# Substitutions in a minibinder against a macro domain-containing protein

The target is a macro domain-containing protein, with the sequence: MIKIIEGNLLDATEDIIGHQVNCKGMMGSGLALQIKNRYPHVFAGYGLRCLEGKYATGLLGECQIISCDMKSVANLFGQHGFGRDKQHTNLLALEVALYKLRDYSKSKKLTVALPFKMGSDRGGADWNEVYKMIDEVFEDYEVTLYKFN

The starting binder is: QDKHGEEVLDELRAAKEAGDEEGAQRLTEQFGEKWSEVDDETEAAEDEGASDDEAERFDEELFAEKMAELMAEIRAAR

Folding the sequences together gives this model.
């Protein structure tokens, strides 16, 4: 069940902040850069996971959850590369990662915040498709989308 | 072929297996610093309109350089 709030995701009161990440270990712009700056340990752990992925399969579709203080950040491996030249969001991979996040959060009774237009603005996917995906995955568990103007 | 990336992972694994939490944290921080240098350089290339293929090649070359630097620092500390 989706709830929408206007506000900065980084100020969210939810237990887990999720965001889509690439498999190349880059958090160079947008929300990802803000997360890197706020949670440098999350960036380091993300980079190490990507390094492991270079030597083992199975990075796309993973959900990496890293705890920092009283908050956790979920890195959703929904795209392989990055760029503005084409759609980089892999909808199947994002869906698998979201199910892992929902299973984890429901099992531990943790609240979840995601960015509005995740996978769409920088990943190039159709937001209507991603919204339906989130609504489906979180049908039985609340998720809050943060819309930042 | 980038063997230094595997060596960094082996060092982290060894620290964790030994229960050396401070060593594991130090290795993670050192990796994060080197990887941040790669990330900063790739951001500049992306802002210049680099394609996915070009950014990917840039990432691989800079990554190998930074991992070699990290391994040299780890070995020197021993």
């Amino acid at each position: 069940m989706i709830k929408i709030i206007e506000g900065n995701l980084l100020d969210a009161t939810e237990d887990i902040i999720g965001h889509q990440v690439n498999c190349k270990g880059m958090m160079g712009s947008g929300l990802a850069l803000q997360i890197k700056n706020r949670y440098p340990h999350v960036f380091a752990g993300y980079g190490l996971r990507c390094l492991e992925g270079k030597y083992a399969t199975g990075l796309l579709g993973e959900c990496q959850i890293i705890s920092c203080d009283m908050k956790s950040v979920a890195n959703l491996f929904g795209q392989h590369g990055f760029g503005r030249d084409k759609q980089h969001t892999n909808l199947l991979a994002l869906e698998v990662a979201l199910y892992k996040l929902r299973d984890y959060s429901k099992s531990k009774k943790l609240t979840v915040a995601l960015p509005f237009k995740m996978g769409s603005d920088r990943g190039g996917a159709d937001w209507n498709e991603v919204y339906k995906m989130i609504d489906e995955v979180f049908e039985d568990y609340e998720v809050t989308l943060y819309k930042f103007n | 072929q980038d063997k230094h990336g595997e060596e960094v992972l082996d060092e982290l694994r060894a620290a964790k297996e030994a229960g050396d939490e401070e060593g594991a944290q130090r290795l993670t921080e050192q990796f994060g610093e080197k990887w941040s240098e790669v990330d900063d350089e790739t951001e500049a290339a992306e802002d210049e309109g680099a394609s996915d293929d070009e950014a990917e090649r840039f990432d691989e070359e800079l990554f190998a350089e930074k991992m070699a630097e990290l391994m040299a620092e780890i070995r020197a500390a021993r």

Nothing here is measured in a lab: structures and outcomes alike are computed predictions.

## Around the target's Leu48 and Leu51

Trial 1. Briefly, what does Thr28Ile do for binding?

Result: No predicted effect, so the starting design remains the incumbent. On the binder's second helix, threonine and isoleucine both rest against target Leu48, and the more hydrophobic side chain finds no new partner.

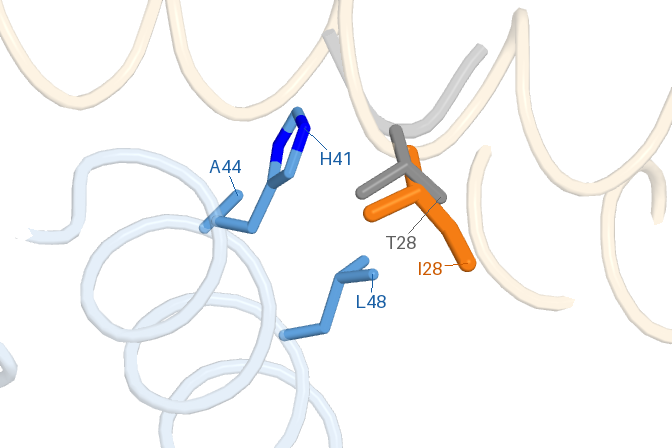
Thr28Ile, with the old side chain in gray, the new one in orange, and target His41, Ala44 and Leu48 in blue. Each close-up shows one of several predicted models, with close polar atoms joined by dashes; the discussion ignores those that don't recur across predictions.

Trial 2. Does the Val8Met variant bind more tightly than the incumbent?

Result: No; predicted binding is weaker. Binder Val8, on the first helix, has no lasting contact with the target. The methionine variant cannot be placed reliably, so contacts do not explain the loss.

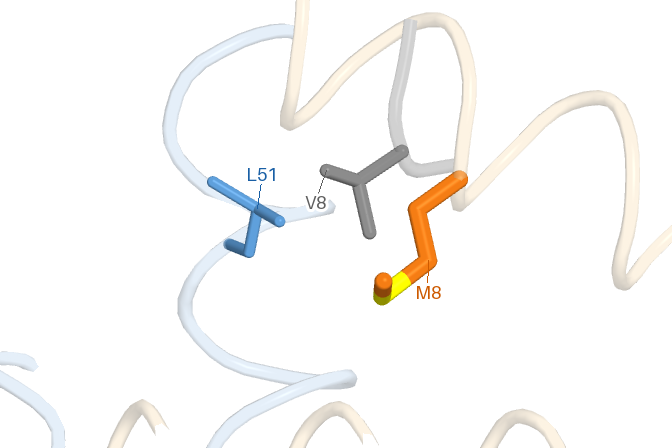
Val8Met, shown with target Leu51.

## The middle of the binder's second helix

Trial 3. Suppose our budget covers only variants that improve binding. Does Asp39Asn qualify?

Result: It qualifies; predicted binding goes up, and Asn39 joins the incumbent. Binder Asp39 forms a salt bridge with target Lys36 and hydrogen bonds to the backbone of target Met27 and Gly28. Asparagine keeps the Met27 bond, still lies against target Met26 and Phe43, and simply leans on Lys36. Binder Phe58 also reaches target Met26. Perhaps a neutral amide is cheaper to bury beside these hydrophobic residues than a charge.

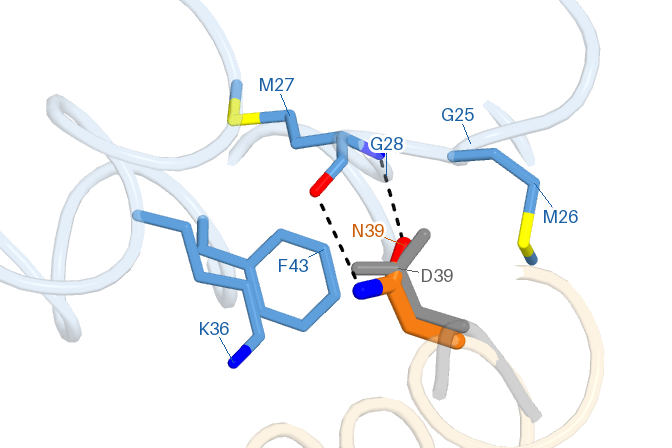
Asp39Asn, with target Met26, Met27, Gly28, Lys36 and Phe43.

Trial 4. Is Asn39Ser predicted to strengthen or weaken binding?

Result: Predicted to weaken it. Serine retains only the contact with target Phe43, apparently too short to reach the target's Met27 backbone. Binder Ser36 also loses its hydrogen bond to target Lys36.

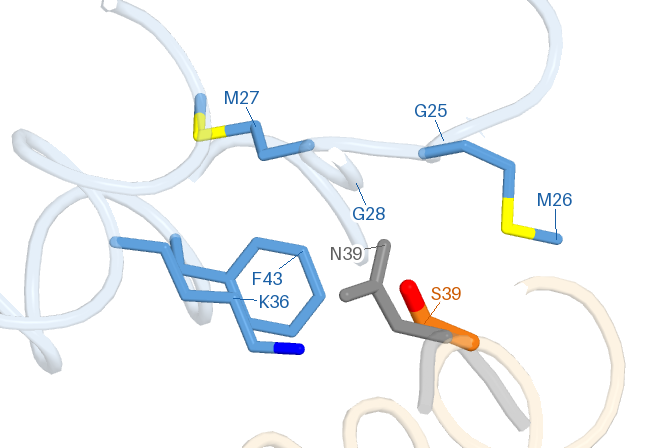
Asn39Ser, with target Met26, Met27, Lys36 and Phe43.

Trial 5. And Asn39His: what happens to binding?

Result: The substitution impairs predicted binding. Histidine preserves asparagine's contacts, but binder Trp35 and Phe58 lose touch with target Met26, and binder Thr42 with target Phe82. The ring may fit only at its neighbours' expense.

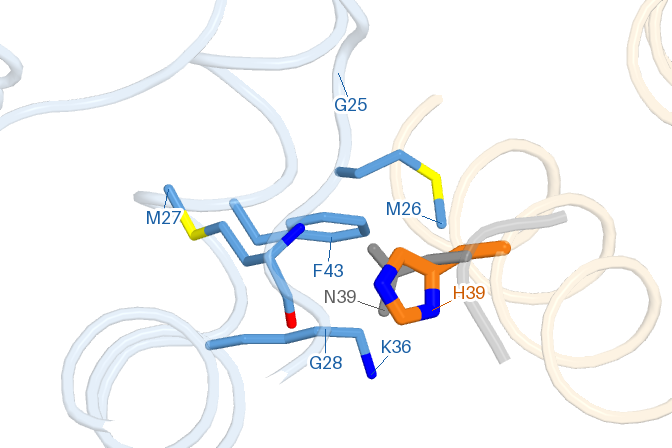
Asn39His, with target Met26, Met27, Lys36 and Phe43.

Trial 6. Does Gly32Met hold the target more tightly than the incumbent does?

Result: No; modelled binding is far weaker. Binder Gly32 only grazes target Phe43 and Ala44, and methionine leaves the binder without a dependable placement. Possibly the helix passes too close to the target here for a long side chain.

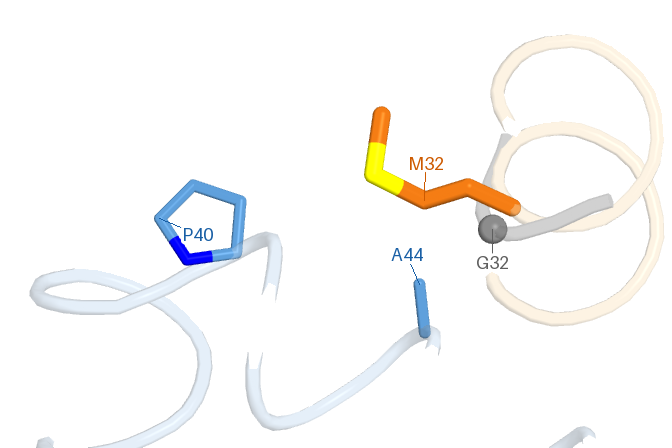
Gly32Met, with target Pro40 and Ala44.

Trial 7. If we can pay only for improvements, does Asn39Glu make the cut?

Result: It doesn't; predicted binding falls steeply. Where asparagine bonds to the target's Met27 backbone, glutamate gives no trustworthy structure to inspect. It restores the charge and adds length, so a fair inference is that this site prefers a neutral group of asparagine's size.

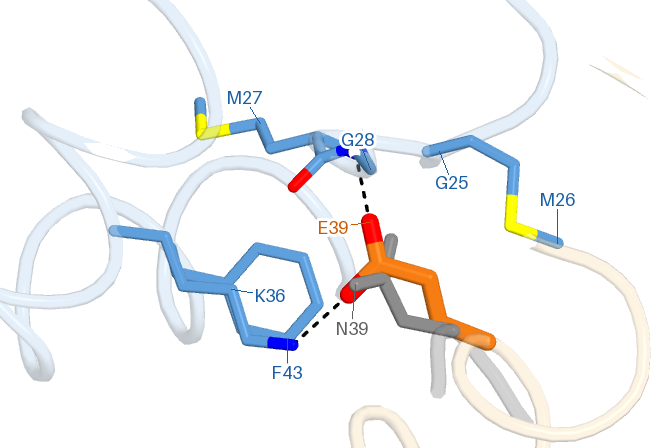
Asn39Glu, with target Met26, Met27, Lys36 and Phe43.

Trial 8. Should we expect Trp35Met to strengthen binding or weaken it?

Result: It is predicted to strengthen it, and Met35 is carried forward. Binder Trp35 covers target Gly25, Met26, Phe43 and Gly47 and hydrogen bonds to the Gly25 backbone. Methionine touches only Phe43, while binder Asn39 now bonds to target Gly25. Binder Thr42 loses target Phe82, and binder Glu56 loses its salt bridge to target Lys24. The contacts alone hardly explain a gain, though the slimmer, flexible side chain may let the asparagine settle better.

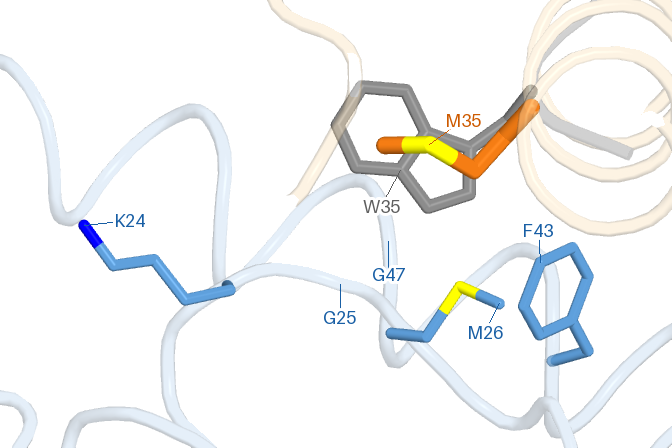
Trp35Met, with target Gly25, Met26, Phe43 and Gly47.

Trial 9. In short, how does Glu43Gln affect binding?

Result: It greatly improves predicted binding and enters the incumbent. Binder Glu43 merely brushes target Met26 and Gly28, whereas glutamine settles against both. Binder Thr42 and Glu46 also engage target Phe82, and binder Asp52 meets target Gly83. As at position 39, trading an acid for its amide plausibly lets the helix approach an uncharged stretch of loop.

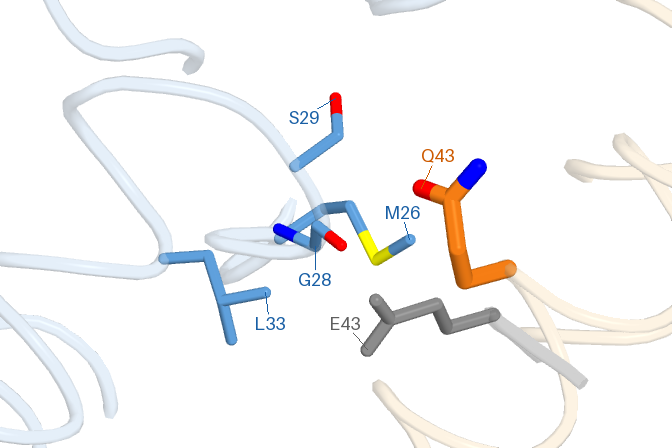
Glu43Gln, with target Met26, Gly28, Ser29 and Leu33.

## The flanks, at target Tyr55, Phe82 and Leu48

Trial 10. Is the Gly5Phe variant a tighter binder than the incumbent?

Result: No; computed binding is much weaker. Gly5, on the binder's first helix, lightly touches target Leu51 and Tyr55. With phenylalanine no convincing arrangement emerges, perhaps because the ring has no room between the helices.

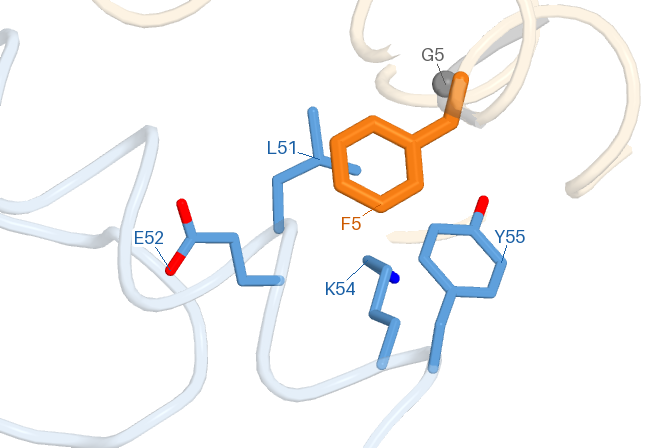
Gly5Phe, laid onto the earlier design's pose, with target Leu51, Glu52, Lys54 and Tyr55.

Trial 11. On a budget reserved for better binders, does Thr42Val qualify?

Result: It doesn't; predicted binding is flat. Both similarly shaped side chains reach from the second helix to target Met26 and Phe82, suggesting that the hydroxyl is dispensable. An added contact between binder Ala55 and target Phe82 brings no evident benefit.

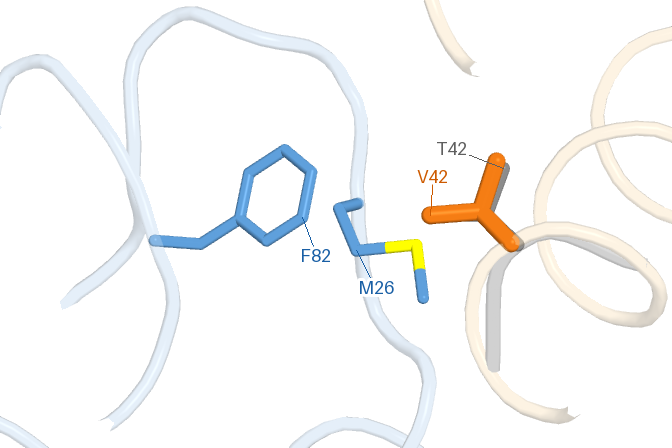
Thr42Val, with target Met26 and Phe82.

Trial 12. Does Leu12Ala strengthen or weaken the predicted interaction?

Result: It is predicted to weaken it. Binder Leu12, on the first helix, meets target Leu48, and alanine gives up that contact. Farther off, binder Asp52 loses its contact with target Gly83 and hydrogen bonds to target Arg84 and Asp85, hinting that the whole binder shifts.

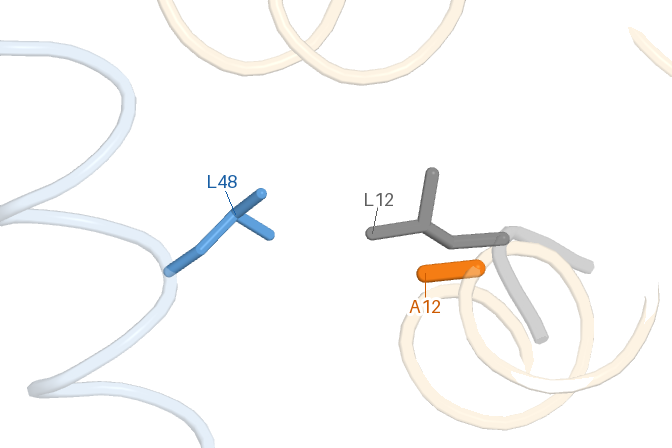
Leu12Ala, with target Leu48.

Trial 13. What about Leu12Phe and binding?

Result: Predicted binding is impaired. Phenylalanine touches target Leu48 just as leucine does, so the contacts leave this unexplained. With both smaller and larger replacements faring worse, leucine's shape seems to matter.

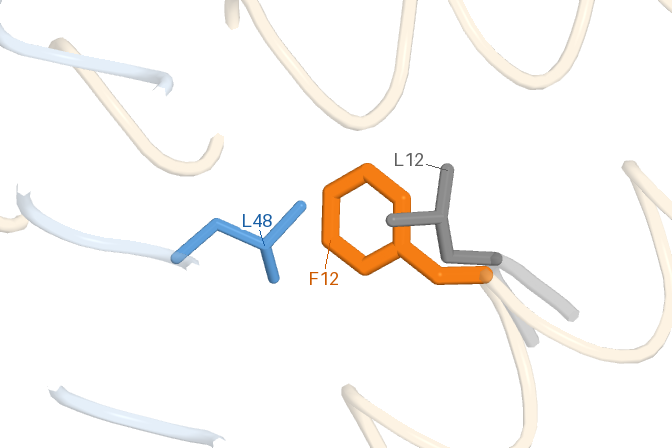
Leu12Phe, with target Leu48.

## Around the target's Phe82 loop and the binder's outer surface

Trial 14. Compared with the incumbent, does Asp59Met bind more tightly?

Result: Yes, it is predicted to bind more tightly, and it becomes the incumbent. Asp59, on the binder's third helix, scarcely reaches target Lys24 and Phe82. Methionine lies across target Gly25, Met26 and Phe82, probably covering a hydrophobic patch that a short, charged side chain suits poorly.

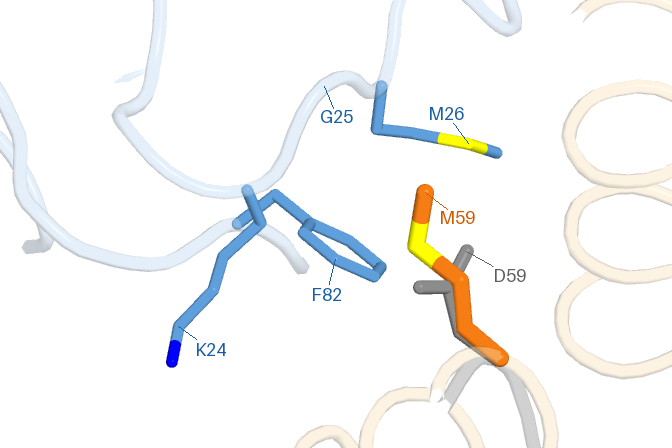
Asp59Met, with target Lys24, Gly25, Met26 and Phe82.

Trial 15. If only gains get funded, does Glu46Val earn a place?

Result: It doesn't; computed binding is level. Binder Glu46, late in the second helix, contacts target Phe82 and bonds through its own backbone to target Arg84. Valine only skims Arg84, so those interactions appear to contribute little.

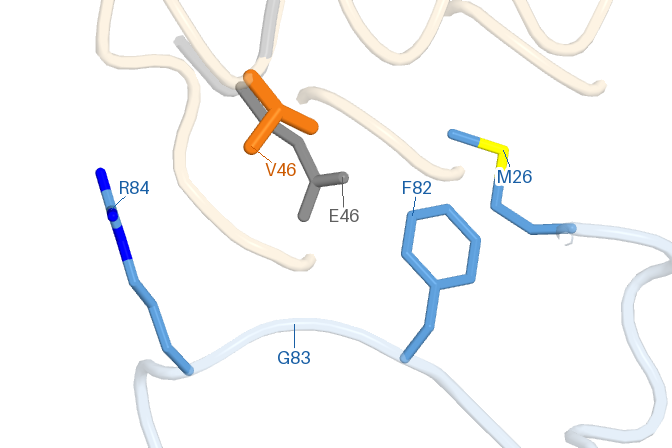
Glu46Val, with target Met26, Phe82, Gly83 and Arg84.

Trial 16. Is Ala44Lys predicted to strengthen or weaken binding?

Result: Neither; predicted binding stays about the same, and alanine stays. Neither side chain at this second-helix position makes a persistent contact with the target, so the added charge presumably sits in solvent.

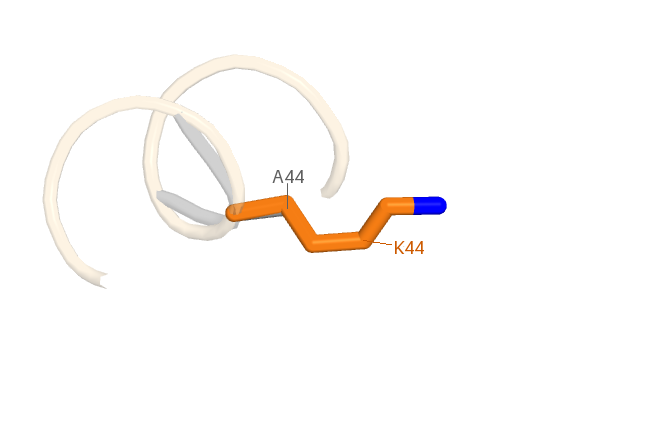
Ala44Lys, with no target residue close enough to be drawn.

Trial 17. Briefly, what is the effect of Ser51Gln on binding?

Result: Essentially none is predicted, and the incumbent stands. From the loop between the binder's second and third helices, serine and glutamine alike make only glancing contact with target Asp85.

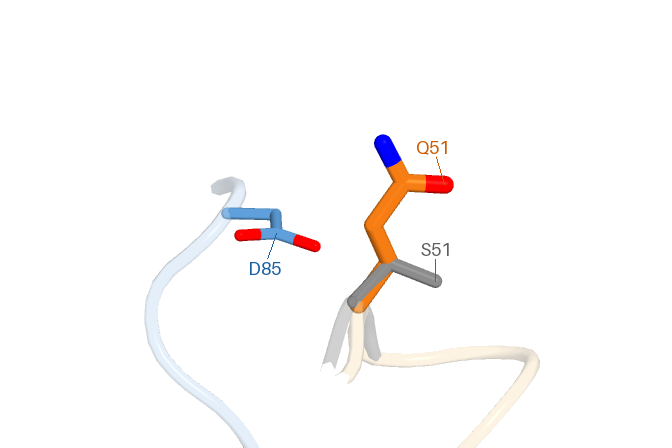
Ser51Gln, with target Asp85.

## The whole interface

The best design carries Trp35Met, Asp39Asn, Glu43Gln and Asp59Met, and is predicted to bind far better than the start, with a confidently modelled interface.

Its sequence is: QDKHGEEVLDELRAAKEAGDEEGAQRLTEQFGEKMSEVNDETQAAEDEGASDDEAERFMEELFAEKMAELMAEIRAAR

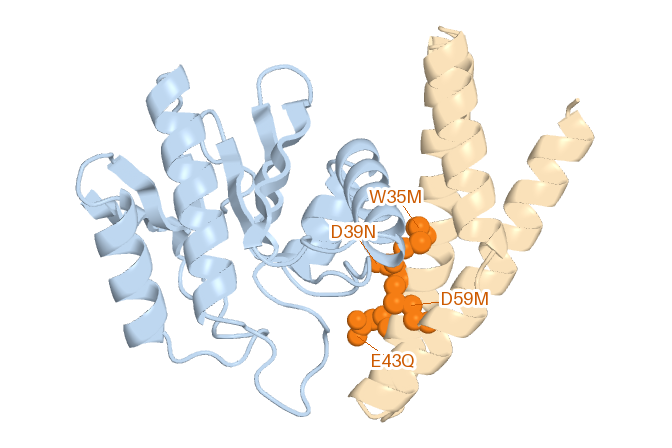
The final complex, with the target pale blue, the binder pale orange, and side chains that differ from the start as orange spheres.

So what does this target want? Along its loop from Gly25 to Gly28, the predictions favor neutral side chains: asparagine at binder position 39 to hydrogen bond to the backbone, and glutamine at 43 to lie against it. They favor methionine at binder position 35, beside target Phe43, and at 59, against target Met26 and Phe82. Binder position 42 accepts either threonine or valine.

Along the target's helix, the favored design sets hydrophobic binder residues Leu9, Leu12, Phe31 and Phe63 against the patch around target Leu48 and Leu51. Polar contacts complete the interface: binder Ser36 and Asp40 with target Lys36, binder Glu56 with target Lys24, and binder Asp52 with target Arg84, Asp85 and His88. Of these binder residues only Leu12 is tested, and it outdoes both alanine and phenylalanine.

The predictions argue against acids at binder positions 39, 43 and 59, serine or histidine at 39, methionine at 8, and bulky replacements for binder Gly5 and Gly32.